Substitutions in an antibody Fv against toxin ParE

The target is toxin ParE from the PVC group: MSPQLSAEVRLTQRALADLREILDYSTQEWGERTAQGYLDDLEAGLVRIAVQPESLATFPGLADHMRFYRVNKHLLICDVEPTSVVVLTVIHASRDIPNRLAELAPLLARKVESLHRNLRGRE

The starting Fv, with heavy (H:) and light (L:) chains each numbered sequentially and prefixed to distinguish them from the target, is: VH: QVQLVQSGAEVKKPGASVKVSCKGSGYTFIYNDMHWVRQAPGQRLEWIGEIFIGEDYTRYNQKFKGRVTLTVDISASTAYMELSSLRSEDTAVYYCARSPHYQTEMDIWGQGTLVTVSS VL: DVVMTQSPLSLPVTPGEPASISCRSSQSDPQKAPLVILNWYLQKPGQSPQLLIYGASKRASGVPDRFSGSGSGTDFTLKISRVEAEDVGVYYCMQDGLDTDTFGQGTKVEIK

Co-folded model of the target and the binder:
Amino acid sequence: MSPQLSAEVRLTQRALADLREILDYSTQEWGERTAQGYLDDLEAGLVRIAVQPESLATFPGLADHMRFYRVNKHLLICDVEPTSVVVLTVIHASRDIPNRLAELAPLLARKVESLHRNLRGRE
Amino acid sequence: QVQLVQSGAEVKKPGASVKVSCKGSGYTFIYNDMHWVRQAPGQRLEWIGEIFIGEDYTRYNQKFKGRVTLTVDISASTAYMELSSLRSEDTAVYYCARSPHYQTEMDIWGQGTLVTVSS
Amino acid sequence: DVVMTQSPLSLPVTPGEPASISCRSSQSDPQKAPLVILNWYLQKPGQSPQLLIYGASKRASGVPDRFSGSGSGTDFTLKISRVEAEDVGVYYCMQDGLDTDTFGQGTKVEIK
Repeated sequence: MSPQLSAEVRLTQRALADLREILDYSTQEWGERTAQGYLDDLEAGLVRIAVQPESLATFPGLADHMRFYRVNKHLLICDVEPTSVVVLTVIHASRDIPNRLAELAPLLARKVESLHRNLRGRE
Repeated sequence: QVQLVQSGAEVKKPGASVKVSCKGSGYTFIYNDMHWVRQAPGQRLEWIGEIFIGEDYTRYNQKFKGRVTLTVDISASTAYMELSSLRSEDTAVYYCARSPHYQTEMDIWGQGTLVTVSS
Repeated sequence: DVVMTQSPLSLPVTPGEPASISCRSSQSDPQKAPLVILNWYLQKPGQSPQLLIYGASKRASGVPDRFSGSGSGTDFTLKISRVEAEDVGVYYCMQDGLDTDTFGQGTKVEIK
């Protein structure tokens, strides 16, 4: 039985900034041990995204290649392509998710189209 | 030392309102959120809603939307649940339960408040 | 609306024997099902509920290691490797959905 290749997972600068804010807040409010535990949960989540990106959740109003992964009270918003996954942003569940995603969807769609053009242009 | 202490039992008539309080102590109130759950005699637990204390945002079970209001007084470290237009089937024990803001689990529960609705 | 179905609803056990409780979500929508997080609570007779398992499989502080949780998606299981007399009570699964949270019917565990 041949091993199945994992998808390449990358994070945008926006997603990295979101994660830094989450970890800084967690460290400040609950300490480094708790923040490290949350970082471990995020790392495990990224591994699962890489192994089976097609199983990620979908949401009404987003393009078919846009998916979610949930870590506790946060959602990782992903662009899923055949061989790669890009984490576009990380949002908290307290933010009225349907309205927040409706506001973000056009901006995220334009960013994704730009990323796809860049990848195809490099071929 | 972390605890939630709720207000005492209430007896109400149909059509009235009730406001149950839940005071948190031993932890930082604004880094945690508050759920409300009820249990009618002999019945299952029933989720009412959650208030995100630092975000001015509230989720409600649709069954109660329009009759329930969740609020907080941050300076008093106290959450409130108000249920209006009471009916006999609203007779239940009402619990508050906190969850850390980044987590989903209700890790500390109040002692419960019996609300009896009878004519 | 999402329904959480527990099985069995009544579970008489002999002390020292294992017990297993299943919890199934009616949330089959591929857009919402992967967003569900499951927690388990125990309500002992005359007490408030207490957290037992969170994130499907993590034990809450102070919970003995004879309790374990597993599952993902729509199917979840709570196991007690050896039931003790203090484990009697009603066990509830609860899904945390992004918009609505839902309890199961409860499973009453009692000593026979």

All structures and binding changes here are computed predictions, unconfirmed by measurement.

The first trial makes H:F52→T/L:L98→Y. The phenylalanine, in CDR-H2, rests on target S94, and the leucine, in CDR-L3, on R70 and L75. Judged against the starting design, the variant's predicted hold is far looser. It has no reliable modelled pose, and neither substitution can be singled out. The start remains the template, the best design so far.

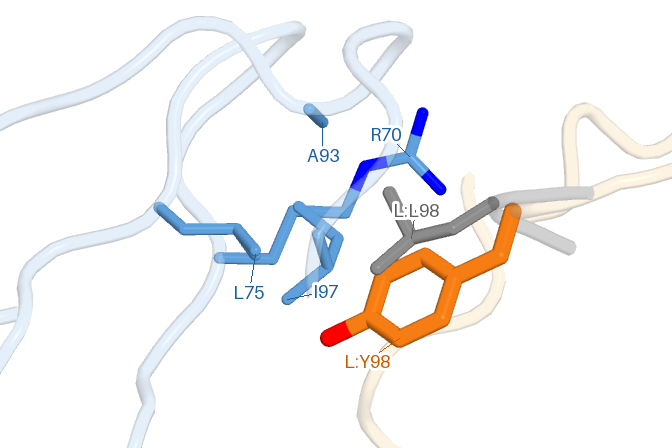
L:L98→Y near R70 and L75, with the old side chain gray, the new one orange and target residues blue. Only one of the repeated predictions is pictured each time, with dashes for its possible hydrogen bonds; a bond that most other predictions lack is treated as absent in the text.

H:E50→L replaces a CDR-H2 glutamate that forms a salt bridge with K73. It appears to compromise predicted binding severely. No dependable pose emerges, but leucine presumably leaves the lysine's charge less well compensated.

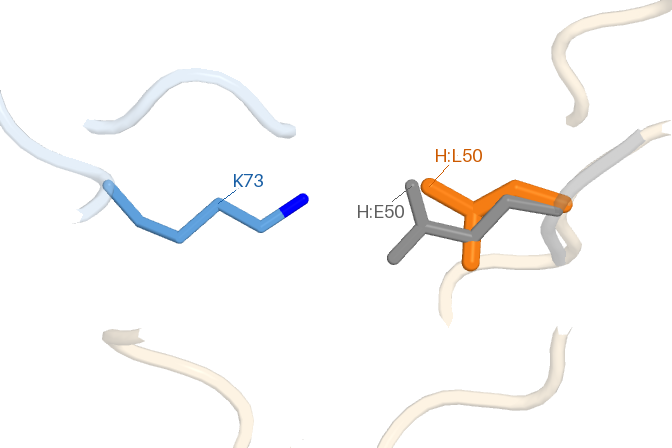
H:E50→L, laid onto the earlier design's pose, beside K73.

H:E50→H/L:G97→E changes the same glutamate and a CDR-L3 glycine that grazes R70. The variant looks like a much worse binder in prediction, again with uncertain placement. Loss of the salt bridge is a plausible cause, though the added light-chain side chain may contribute.

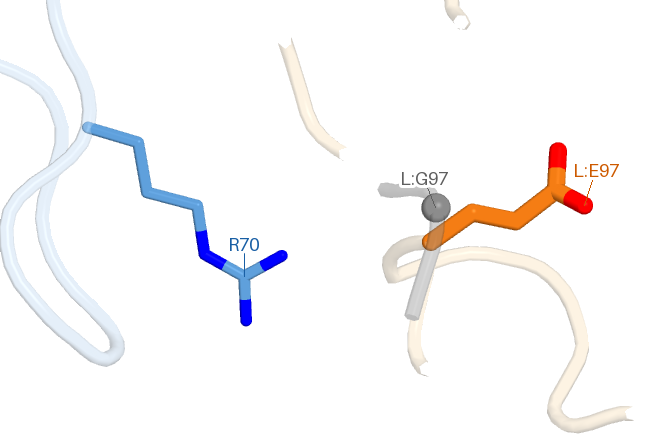
L:G97→E beside R70.

H:P100→K replaces a CDR-H3 proline that has no lasting target contact. The computed effect on binding is a large improvement, and the variant becomes the template. The lysine lies against W30 and T34. Elsewhere, H:N32 gains a hydrogen bond to W30, and H:E55 a hydrogen bond to S94 and a salt bridge with R95, while L:L98 leaves L75. The lysine's long aliphatic stem probably covers unused surface, and removing proline may also let the loop settle.

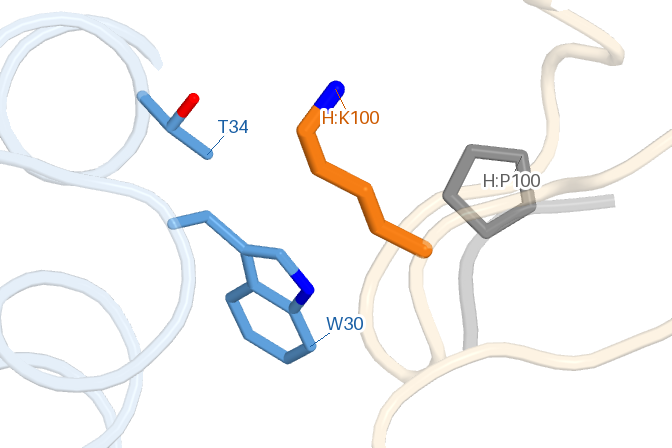
H:P100→K with W30 and T34.

H:H101→N/L:L35→Y alters CDR-H3 and CDR-L1. The histidine contacts W30 and H92, with a backbone hydrogen bond to H92; the leucine contacts A57, F68 and R70, with a backbone hydrogen bond to R70. The predicted outcome is a large loss of affinity. Asparagine keeps its backbone bond and adds a hydrogen bond to Y25, but no longer packs against H92. Tyrosine reaches Y69 and bonds to the A57 backbone, but the bond to R70 disappears. Either exchange could be costly despite the new contacts.

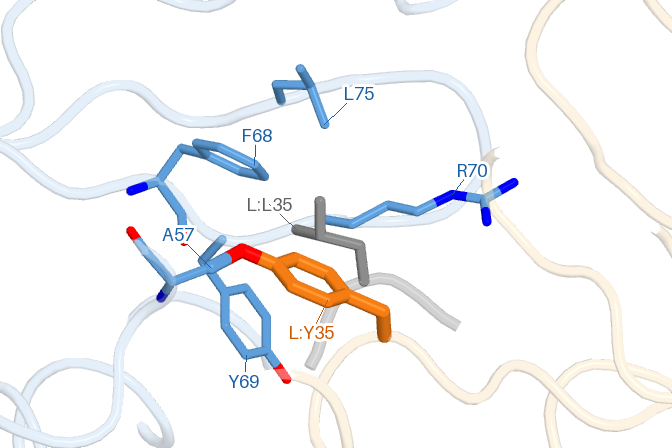
L:L35→Y among A57, F68, Y69 and R70.

H:Y31→R/H:H101→P changes that histidine together with a CDR-H1 tyrosine lying on Y25 and E29 of a target helix. The pair seems to diminish predicted affinity greatly, and no pose can be assigned with confidence. Proline lacks both the imidazole ring and a backbone NH, so it may disrupt the pairing with H92, but this trial does not separate the substitutions.

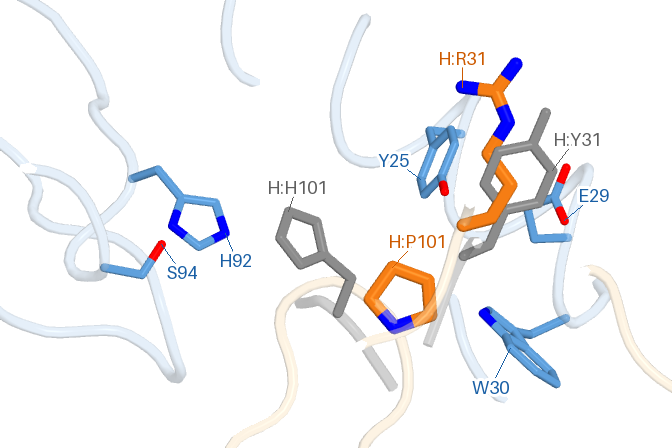
H:Y31→R/H:H101→P with Y25, E29, W30 and H92.

H:F52→Y/L:P34→L replaces the phenylalanine on S94 and a CDR-L1 proline on A57. Judged against the template, the modelled hold is firmer, and both substitutions are carried forward. Tyrosine keeps S94 and hydrogen-bonds to K73, while leucine meets S55. L:Q31 shifts from P60 toward L56 and A57, bonding to the L56 backbone, although H:Q103 and L:L35 lose packing on N72 and R70 respectively. The gain could come from the hydroxyl or from a resettled CDR-L1.

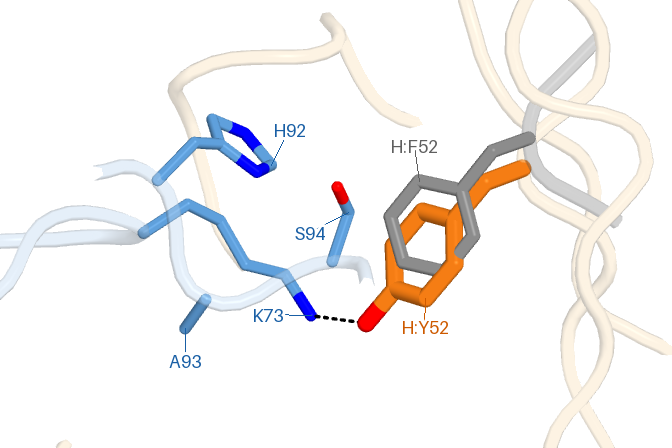
H:F52→Y with K73, H92 and S94.

H:Q103→I replaces a CDR-H3 glutamine that only brushes T34, Y38, N72 and K73. It appears to compromise computed binding heavily. Isoleucine skims N72 and K73, and the hydrogen bond from L:Q31 moves from the backbone of L56 to that of T58. These modest changes do not explain so large a loss.

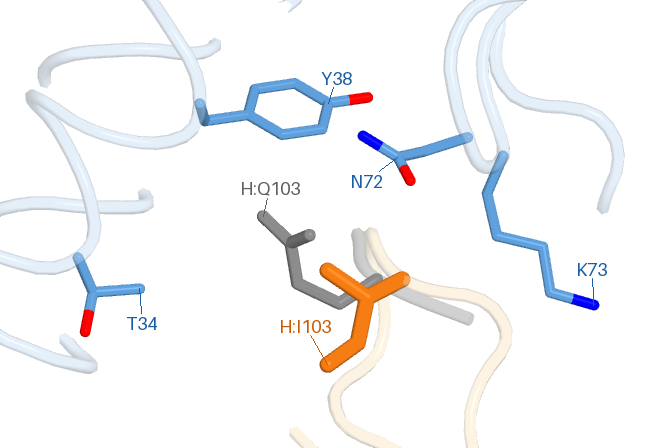
H:Q103→I among T34, Y38, N72 and K73.

H:T28→N/L:K58→N changes a CDR-H1 threonine at the edge of E29 and a CDR-L2 lysine that pairs with D41 and bonds to the G37 backbone. In prediction the variant looks like neither a better nor a worse binder, so the template stands. The asparagines make only glancing contact with E29 and D41, while L:L34 picks up R48. The lost salt bridge may be worth little, or its loss may be offset.

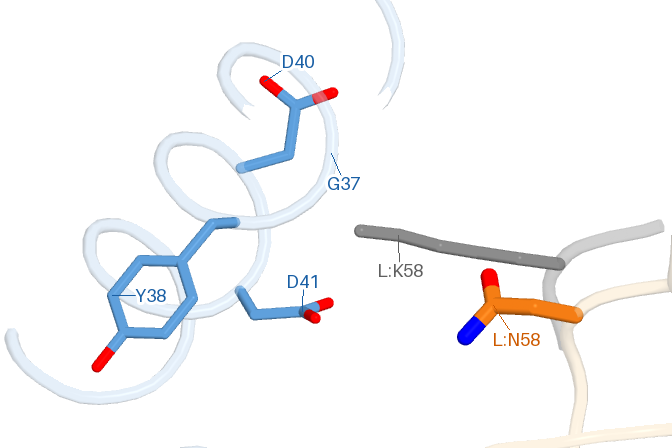
L:K58→N near G37 and D41.

H:E55→R/H:R59→K alters two CDR-H2 residues: the glutamate paired with R95 and an arginine close to the like charge of K73. The predicted effect on binding is neutral, and neither is kept. H:R55 finds no stable partner, and H:K59 still places positive charge near K73. The bridge to R95 therefore seems dispensable, as ion pairs open to water often are.

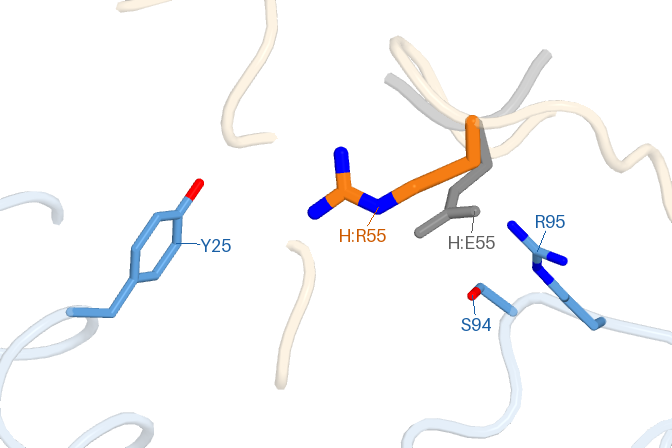
H:E55→R with Y25, S94 and R95.

H:Y31→R/H:Y57→M replaces the tyrosine on Y25 and E29 and a CDR-H2 tyrosine on S94 and R95. The predicted outcome is a gain of affinity, and this variant becomes the template. Arginine retains both helix contacts and adds a hydrogen bond to Y25. Methionine scarcely reaches S94, but H:Y52 now meets H92 and L:L98 meets F68. Arginine plausibly suits a patch offering a hydroxyl and an acid, though the credit belongs to the pair.

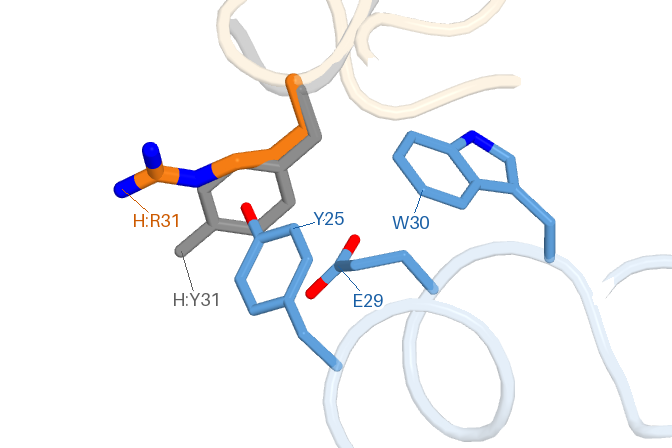
H:Y31→R with Y25, E29 and W30.

H:H101→N, now alone, replaces the histidine that lies against W30 and H92 and hydrogen-bonds to H92 through both backbone and side chain. It seems to diminish modelled affinity. Asparagine keeps W30 and the backbone bond and gains a bond to Y25, but gives up the other H92 contacts. H:Y52 also leaves H92, and H:E55 loses its bond to S94. The smaller amide probably cannot span W30 and H92 as the ring does.

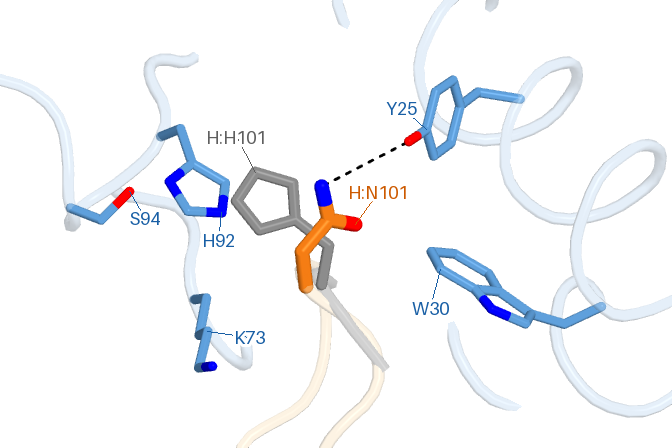
H:H101→N with Y25, W30 and H92.

H:H101→P removes the same histidine from W30 and H92. Judged against the template, the predicted hold is far looser. Proline touches Y25 and W30 but loses H92, including the backbone bond that asparagine preserves, which may explain the greater cost. H:K100 also loses its packing on W30, and H:N32 its hydrogen bond there. Proline alone could thus account for the earlier result of H:Y31→R/H:H101→P.

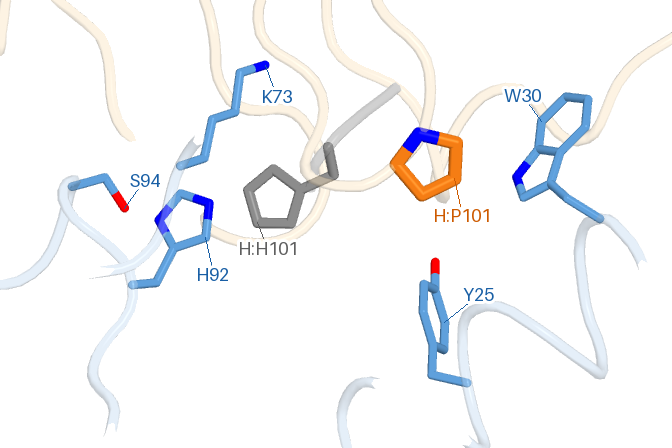
H:H101→P with Y25, W30 and H92.

H:Y52→F takes the hydroxyl from the ring lying against K73, H92 and S94. It appears to be neutral for predicted binding, and the template keeps tyrosine. Phenylalanine loses K73 but holds H92 and S94, so the ring probably matters more than the hydroxyl. This hints that L:P34→L supplied the earlier joint gain, although the background has since changed.

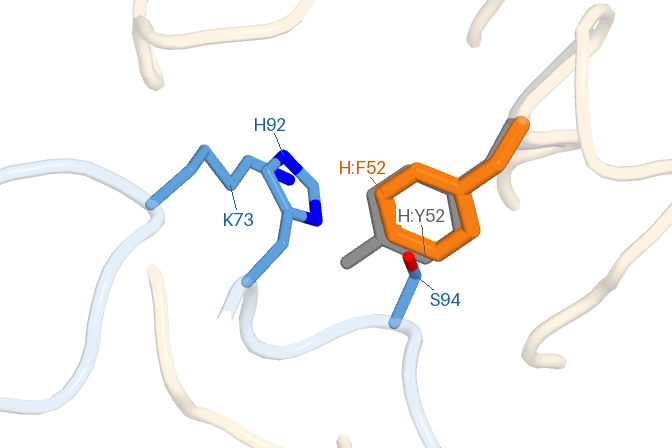
H:Y52→F with K73, H92 and S94.

H:Q103→I is tried on the current template, where the glutamine rests on T34 and makes a backbone hydrogen bond to K73. The modelled variant looks like neither a better nor a worse binder and is not kept. Isoleucine trades those contacts for packing on N72, which may compensate. Its much poorer showing earlier suggests that tolerance here depends on the surrounding sequence.

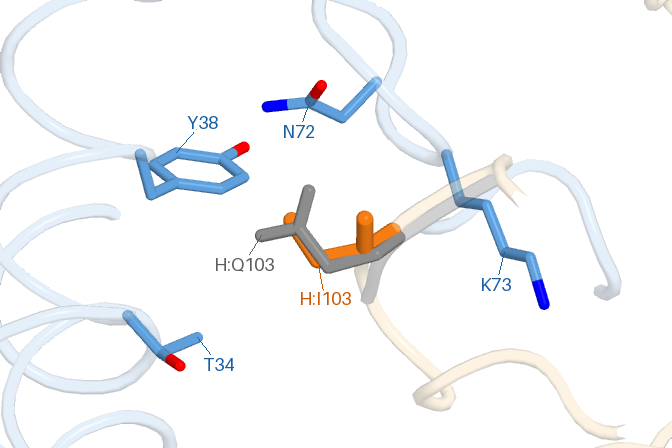
H:Q103→I with T34, Y38, N72 and K73.

H:H101→W puts a larger ring in place of the histidine on W30 and H92. The computed effect on binding is a large reduction. Tryptophan contacts Y25, W30 and H74 but not H92. H:Y52 and H:Y102 lose H92 as well, and H:N32 its bond to W30. The indole is probably too bulky to preserve the arrangement around H92.

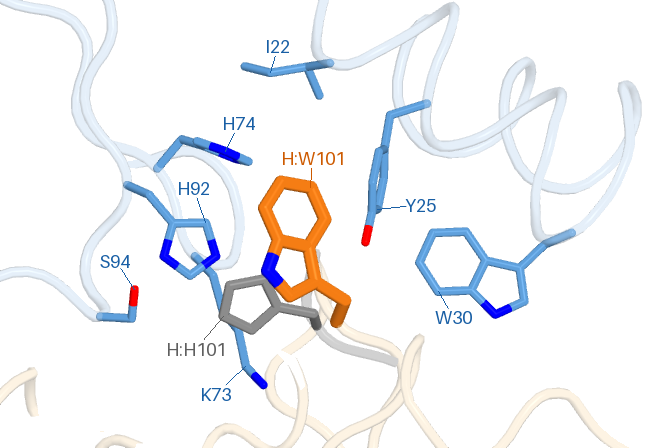
H:H101→W among Y25, W30, H74 and H92.

H:E50→Q exchanges the glutamate paired with K73 for an amide of nearly the same shape. It seems to diminish predicted affinity sharply. Glutamine hardly engages K73, while L:Q31 slips from S55 and L:L98 from F68. Taken with the leucine and histidine variants, this points to the negative charge as the essential feature.

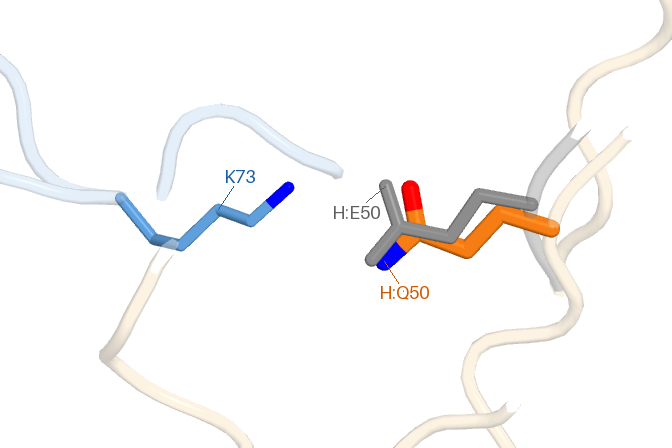
H:E50→Q beside K73.

The best design overall carries H:Y31→R/H:F52→Y/H:Y57→M/H:P100→K/L:P34→L. Its interface is modelled with confidence, and it is predicted to bind far better than the start. Its sequence is: VH: QVQLVQSGAEVKKPGASVKVSCKGSGYTFIRNDMHWVRQAPGQRLEWIGEIYIGEDMTRYNQKFKGRVTLTVDISASTAYMELSSLRSEDTAVYYCARSKHYQTEMDIWGQGTLVTVSS VL: DVVMTQSPLSLPVTPGEPASISCRSSQSDPQKALLVILNWYLQKPGQSPQLLIYGASKRASGVPDRFSGSGSGTDFTLKISRVEAEDVGVYYCMQDGLDTDTFGQGTKVEIK

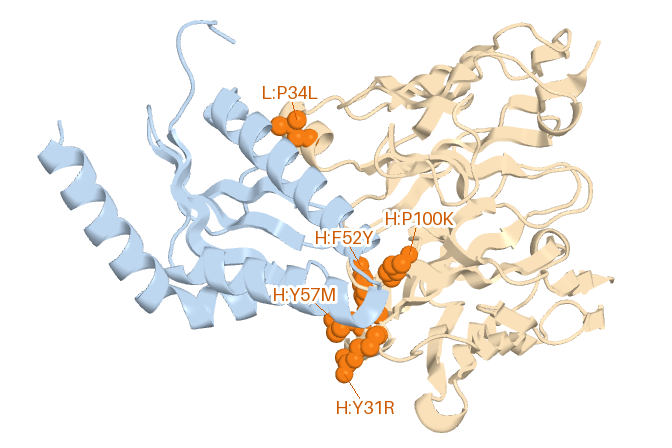
The final complex, with the target pale blue, the binder pale orange and side chains that differ from the start as orange spheres.

The predictions favor a binder organized around target K73, W30 and H92. K73 calls for the acid at H:E50, supported in the final model by H:D33 and H:S99. W30 and H92 are best served by histidine at H:101, flanked by lysine at H:100 reaching W30 and T34 and by the unvaried H:Y102, whose ring lies among I22, Y25, W30, H74 and H92. Either tyrosine or phenylalanine suits H:52. H:R31 with H:M57 is favored as a pair, as is L:L34 with H:Y52. On the light chain, the leucines L:L35 and L:L98 and the acid L:D96 cover the strand around F68 and R70, though none is tested alone.

The predictions argue against removing the charge at H:50, retaining proline at H:100, or placing asparagine, proline or tryptophan at H:101, and isoleucine at H:103 is neutral at best. The salt bridges to D41 and R95 appear far easier to give up than the one from H:E50 to K73.